# Fitting a minibinder to a DUF7678 domain

The chemical problem at this site is to satisfy two surfaces at once: a strand edge whose backbone needs hydrogen-bond partners, and a helical face that mixes greasy and polar side chains. The target is a DUF7678 domain-containing protein from Eubacterium ramulus, and the 93-residue minibinder meets it with one strand, three helices and their loops. All structures and binding outcomes here are computer predictions, not measurements.

Target sequence: MDMVDAYYVVKVFTKGSKFGIGNGRIHKLCIKIDGKITARYDRGWDIMPAEDDMATQNLITFLMLTYS

Starting binder: SEEETLRELLEWVQEDTEEEEDGGKLAGITAHQLRFREDSVEKPAARLVKRAKENNKDTDEIIAQIQEAQKILQEWLREEKAALDDEDEEEDS

Backbone model:
């Protein structure tokens, strides 16, 4: 059982749009784990989370719900 | 350090702050550090569950919302990957 220290930043708008993750309100997102950028989105994916990176995918899911 | 990492993220997110109005107004910029179990959304989701209890909502509905969001994200990532693969295969033009 491993604990993760994740750092993230999000830029959120008041309405969902085609620029947001999943047509949502998050226009920019960056996640850093263990000194490595594991996801970066800027109106499109610059760095897509890896298929097996559940920590990053779970954090993105949480952020999408938080700012839905 | 923790403060340096957050500062770097805040600098990056603000590099092009003049934005389009398709999404309305800028609601906010938030940077945080979060510690959680690698295979779980338990701690990240706890805030959503707490809010649901404060609003007398069924926690089963929150769990369903989390599962739906995970499905949407995975489908989105799969579609983005497929689109990139299609661009690599469009060499007839």

Each candidate carries mutations in the binder and is compared with the parent sequence, the best design up to that point.

## G28D and A69I

Are G28D and A69I good or bad for predicted binding?

Result: Neither, so the parent sequence stays. On the binder's strand, Asp28 keeps glycine's backbone hydrogen bonding to target Val12. In the third helix, Ile69 reaches target Thr61 and Met64 as well as Leu65, which alanine already touches. The added contact brings the pair no net benefit.

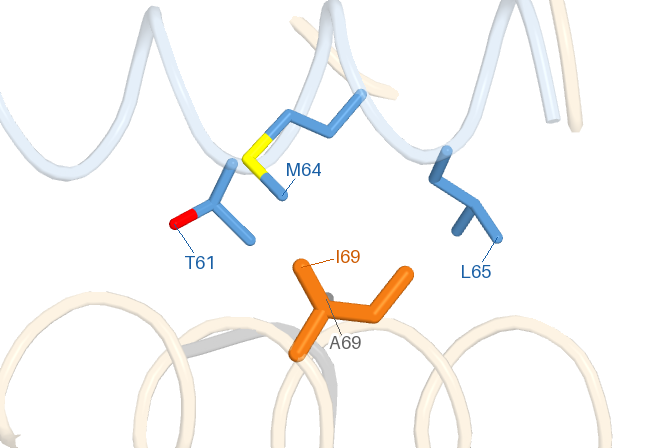
A69I beside target Thr61, Met64 and Leu65, with the old side chain gray, the new one orange and target residues blue. These views use one predicted model apiece and draw its polar contacts as dashes; the description keeps to bonds found in a majority of the models.

## A45L

Is A45L predicted to strengthen or weaken binding?

Result: It is predicted to strengthen it, and A45L is carried forward. In the binder's second helix, Ala45 only grazes target Phe62, whereas leucine lies against Asn58, Thr61 and Phe62. The larger nonpolar side chain probably fills spare room between the helices.

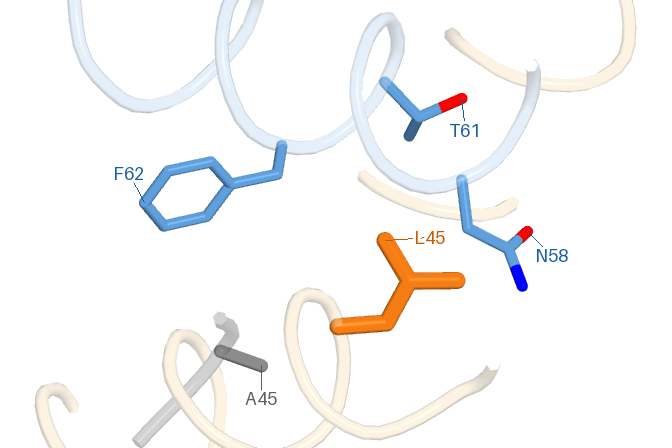
A45L with target Asn58, Thr61 and Phe62.

## W76R, E80A and K81R

With W76R, E80A and K81R, does the modelled binder become less sticky?

Result: No, it is predicted to become stickier, and all three third-helix mutations are kept. Arg76 gives up tryptophan's contacts with target Ile21, Tyr41 and Trp45, and Ala80 has less contact with target Met48 than glutamate does. However, where Lys81 merely brushes target Glu51, arginine rests against Met48 and Glu51 and hydrogen-bonds to the Pro49 backbone. Its long, positive side chain plausibly suits this acidic loop, though no mutation is tested alone.

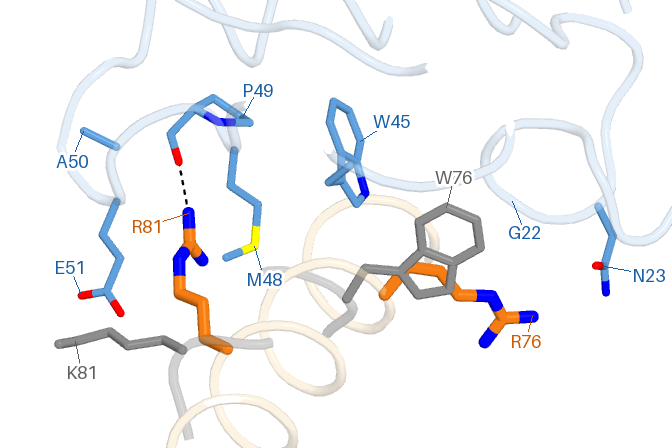
W76R and K81R near target Gly22, Trp45, Met48, Pro49 and Glu51.

## L73I

Is L73I good or bad for predicted binding?

Result: Very bad, and it is dropped. Leu73, in the binder's third helix, touches target Trp45, Gln57, Ile60 and Met64; isoleucine retains only Ile60 and Met64. The two are equally large, but isoleucine branches nearer the backbone, so shape is the likely problem.

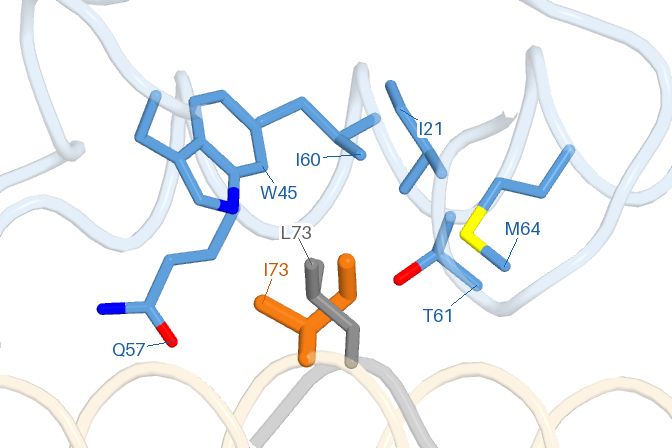
L73I among target Trp45, Gln57, Ile60 and Met64.

## G23L and T30Q

Are G23L and T30Q predicted to strengthen or weaken binding?

Result: Neither; predicted binding stays about the same, and neither is kept. In the binder's loop, Leu23 trades glycine's backbone bond to target Lys15 for contact with Phe13, Phe19, His27 and Arg43. On the strand, Gln30 keeps its backbone pairing with target Val10 and adds side-chain contact with Val10 and Tyr67. Gains and losses may cancel.

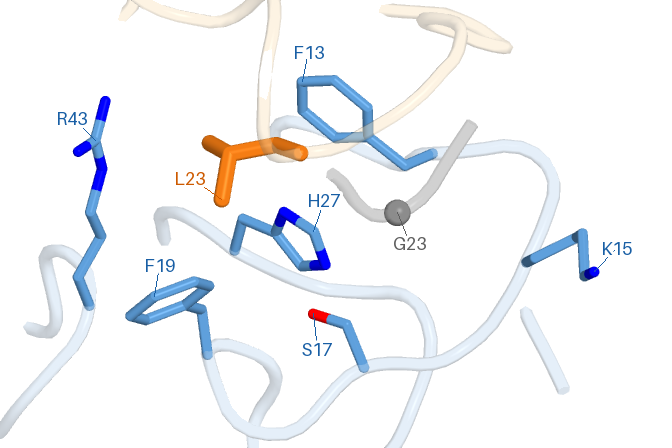
G23L near target Phe13, Lys15, Phe19, His27 and Arg43.

## T30Q, L34Q and E38V

Do T30Q, L34Q and E38V make the modelled binder less sticky?

Result: Yes, it is predicted to be far less sticky, and the candidate is discarded. All three positions keep their backbone bonds. Gln30 gains target Tyr67, Gln34 gains target Tyr8, and Val38, just past the strand, touches target Asp2 and Val4 as glutamate does. Binder Gln33 loses a hydrogen bond to target Tyr7, but these small shifts do not readily explain the drop.

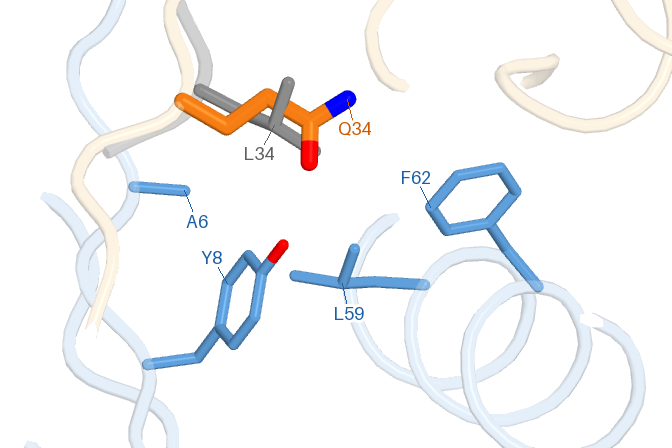
L34Q with target Ala6, Tyr8, Leu59 and Phe62.

## Q33V and L34Q

Are Q33V and L34Q good or bad for predicted binding?

Result: Good, and both join the parent sequence. Val33 replaces glutamine's hydrogen bonds to target Asp5 and Tyr7 with simple contact, while Gln34 keeps the backbone pairing with target Ala6 and reaches Leu59. Valine favors strands and may steady this one. Since L34Q also appears in the preceding candidate, its effect seems either small or dependent on its partners.

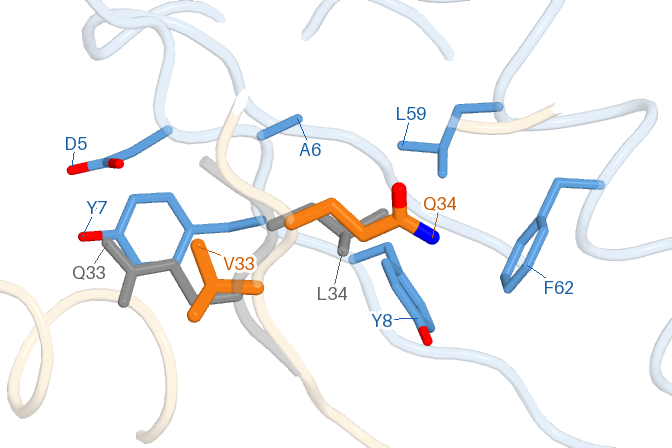
Q33V and L34Q near target Asp5, Ala6, Tyr7 and Leu59.

## D22Y, R37Y and V41T

Are D22Y, R37Y and V41T predicted to strengthen or weaken binding?

Result: They are predicted to weaken it greatly and are set aside. Each keeps its target partners: Phe19 for Tyr22 in the loop, Met1 and Met3 for Tyr37 on the strand, and Met54, Ala55 and Asn58 for Thr41 beyond it. Binder Phe36 loses target Ala6, and threonine brings a hydroxyl to a largely nonpolar spot, but the cause remains unclear.

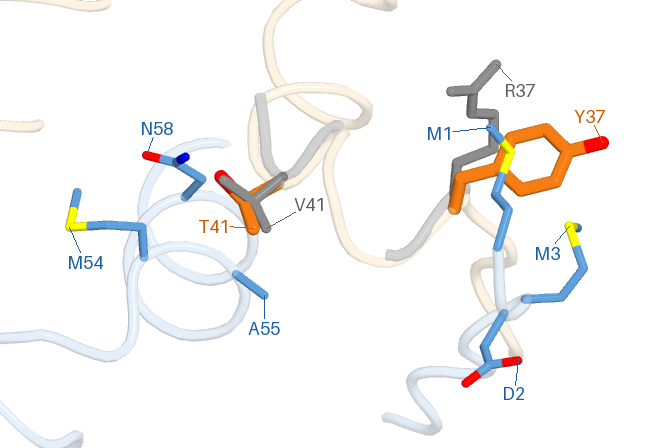
V41T and R37Y with target Met1, Met3, Met54, Ala55 and Asn58.

## T30Q

With T30Q alone, does the modelled binder become less sticky?

Result: No, it is predicted to be about equally sticky, so threonine stays. Both side chains allow the backbone pairing with target Val10, and glutamine again reaches target Tyr67. That extra contact appears to be worth little.

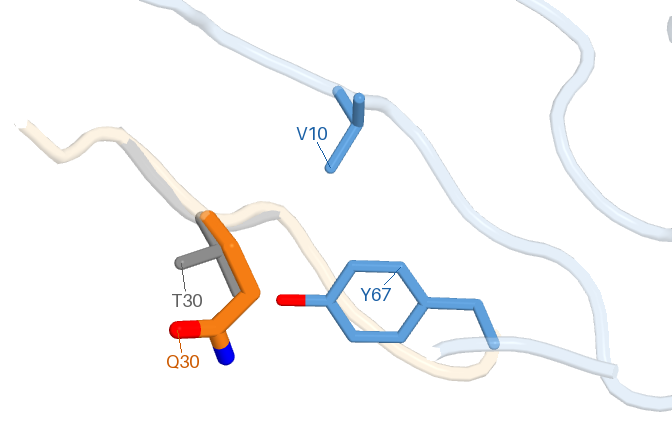
T30Q beside target Val10 and Tyr67.

## D16S, T30Q and H32V

Are D16S, T30Q and H32V good or bad for predicted binding?

Result: Very bad, and none is kept. Ser16, in the binder's loop, loses aspartate's salt bridge to target Lys28, though it also removes a negative charge near target Asp42. Val32 retains histidine's backbone pairing and contact with target Tyr8. Gln30 reaches target Tyr67 as it does alone, when it is neutral, so suspicion falls on the other two mutations.

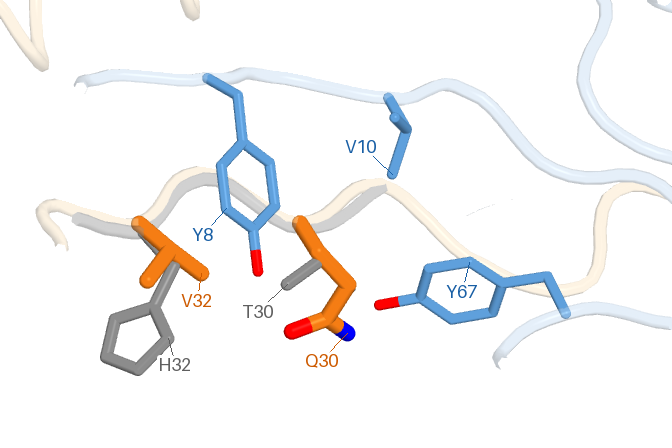
T30Q and H32V with target Tyr8, Val10 and Tyr67.

## R35Y, R37E and E38Y

Are R35Y, R37E and E38Y predicted to strengthen or weaken binding?

Result: They are predicted to weaken it sharply, so the parent sequence stands. At the strand's end, Tyr35 forfeits arginine's salt bridge to target Asp5, and Glu37 keeps target Met3 but loses Met1. Tyr38 removes a negative charge near target Asp2 and reaches Ile33. Stripping both arginines from beside this acidic stretch may outweigh that relief.

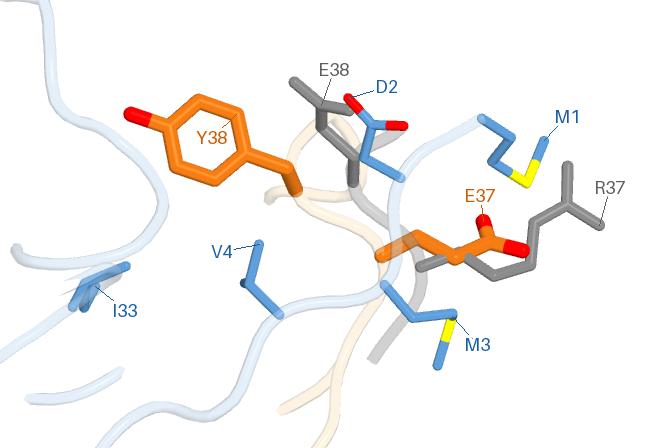
R37E and E38Y near target Met1, Asp2, Met3, Val4 and Ile33.

## L6M, L26R and P44L

Do L6M, L26R and P44L make the modelled binder less sticky?

Result: Yes, predicted binding falls steeply, and all are dropped. In the first helix, Met6 touches target Tyr7 just as leucine does. In the second, Leu44 keeps target Phe62 but loses proline's contact with Leu59. Leu26, in the loop, rests on target Lys11 and Phe13, whereas arginine only skims Phe13 and Thr14, perhaps repelled by the lysine. Nearby backbone bonds to target Val12 and Thr14 vanish too.

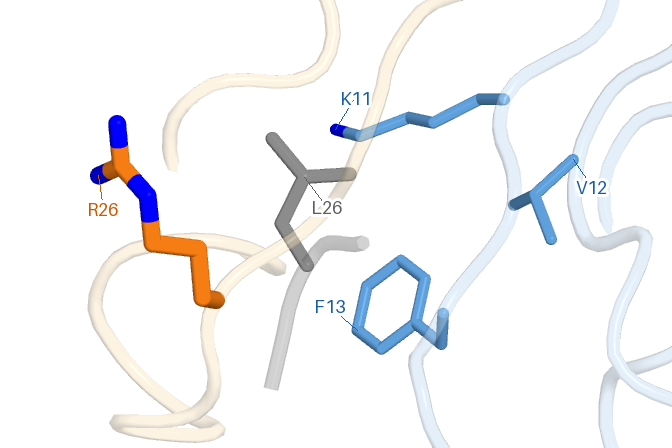
L26R beside target Lys11, Val12 and Phe13.

## F36V and P44L

Are F36V and P44L good or bad for predicted binding?

Result: Very bad, and neither is kept. The ring of binder Phe36 extends from the strand to target Val4, Ala6 and Ala55; valine keeps only the backbone pairing with Val4, probably leaving a cavity. Leu44 now retains target Leu59 but loses Phe62, so either mutation could contribute.

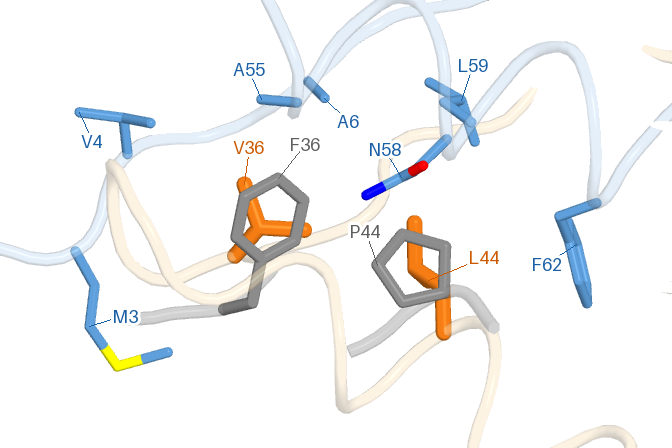
F36V and P44L near target Val4, Ala6, Ala55, Leu59 and Phe62.

## H32V

Is H32V predicted to strengthen or weaken binding?

Result: It is predicted to weaken it greatly, so histidine stays. Valine still pairs with and touches target Tyr8, but binder Lys25 and Ala27 lose backbone bonds to target Thr14 and Val12. Histidine's flat ring may seat the strand against the tyrosine in a way valine cannot. This mutation could by itself account for the decline with D16S, T30Q and H32V.

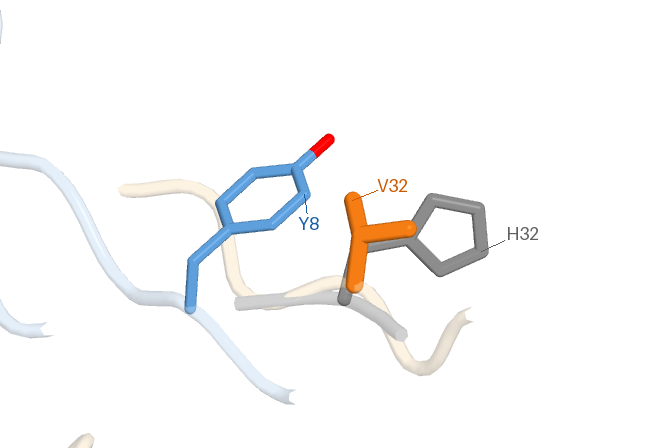
H32V next to target Tyr8.

## V41I and P44L

With V41I and P44L, does the modelled binder become less sticky?

Result: Yes, it is predicted to be much less sticky, and the pair is discarded. Ile41 keeps target Ala55 but loses valine's contact with Met54 and its hydrogen bond to Asn58, possibly through crowding. Leu44 touches both of proline's partners, target Leu59 and Phe62. Every candidate with P44L fares badly whichever contacts survive, hinting that proline's rigidity matters near the start of the second helix, though the mutation is never isolated.

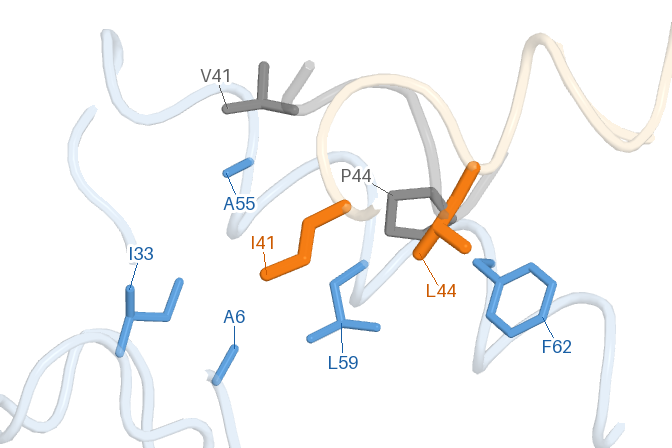
V41I and P44L near target Ala55, Leu59 and Phe62, with the old binder laid onto the new pose.

## Q34R, R35L and I66S

Are Q34R, R35L and I66S good or bad for predicted binding?

Result: Very bad, and the parent sequence is retained. Arg34 takes over the salt bridge to target Asp5 from position 35 but loses glutamine's pairing with Ala6 and contact with Leu59. Leu35 now pairs with target Val4 and touches Ala6, suggesting that the strand has slipped out of register. In the third helix, Ser66 still meets target Leu65, with a smaller, polar side chain.

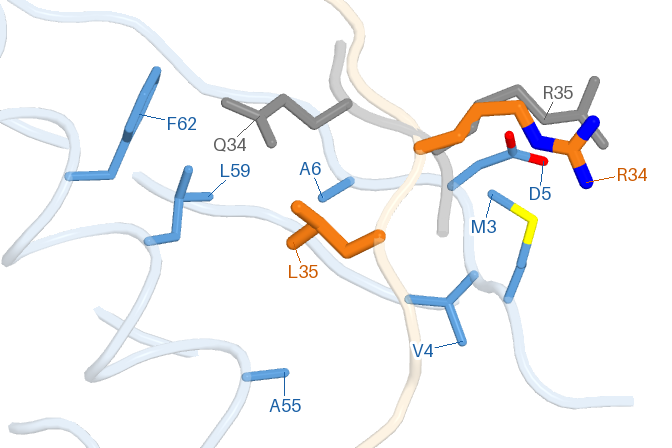
Q34R and R35L along target Val4, Asp5 and Ala6.

## G23L and A27V

Are G23L and A27V predicted to strengthen or weaken binding?

Result: They are predicted to weaken it, and neither is kept. Leu23 reaches target Phe13, Phe19 and His27, where glycine has no stable contact in this parent sequence. At the strand's start, Val27 keeps alanine's backbone pairing with target Val12 and contact with Phe13 and Thr14, but its side chain no longer touches Val12. Because G23L is tolerated alongside T30Q, valine's bulk is the likelier cause.

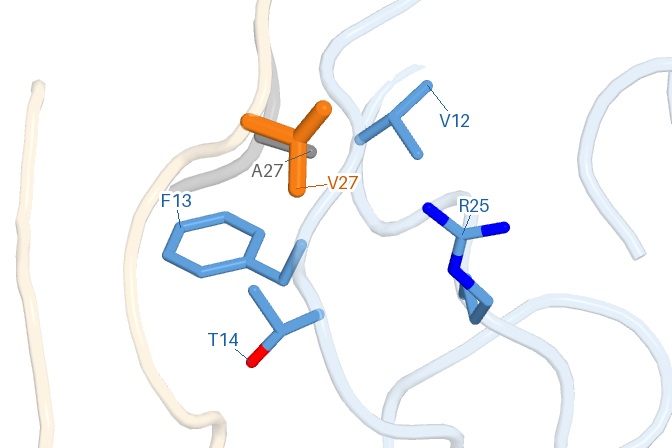
A27V with target Val12, Phe13 and Thr14.

## What this target wants from a binder

The best design combines Q33V, L34Q, A45L, W76R, E80A and K81R. Its modelled interface is confident, and its predicted binding is far better than the starting binder's.

Final binder: SEEETLRELLEWVQEDTEEEEDGGKLAGITAHVQRFREDSVEKPLARLVKRAKENNKDTDEIIAQIQEAQKILQERLREARAALDDEDEEEDS

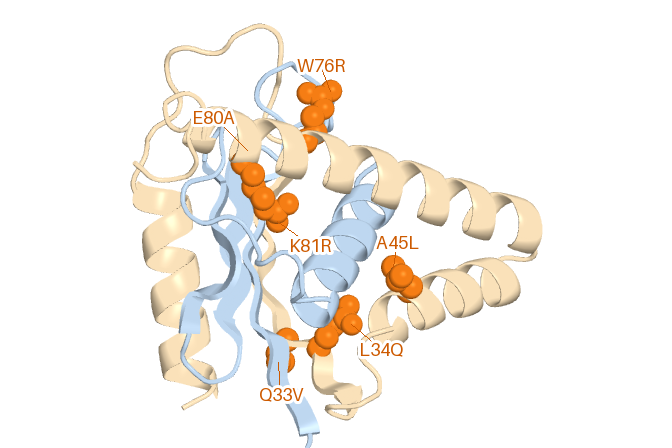
The whole final complex, with the target pale blue, the binder pale orange and side chains that differ from the start as orange spheres.

The predictions favor a strand paired in register with the target's backbone from Asp2 to Thr14. The clearest side-chain preference along it is His32 against target Tyr8. Evidence from combined mutations also supports a small Ala27, the Val33 and Gln34 pair, a positive Arg35 by target Asp5, and a large Phe36 reaching target Ala55. On the strand's other side, binder Leu9, Trp12 and Val13 cover the target's sheet around Val9, though none is tested.

Against the target's helices, the predictions favor leucines at binder positions 45 and 73, each supported by a single mutation. Arg81, together with Arg76 and Ala80, suits the region around target Met48 and Glu51, where it forms a salt bridge in the final model.

The modelled results argue against valine at binder position 32 and isoleucine at 73 and, less certainly, against replacing Leu26, Val41 or Pro44 or removing the strand's arginines. Extra contact alone, as at positions 23, 30 and 69, shows no predicted benefit in these candidates: added bulk seems to help only where it fits and leaves the strand pairing intact.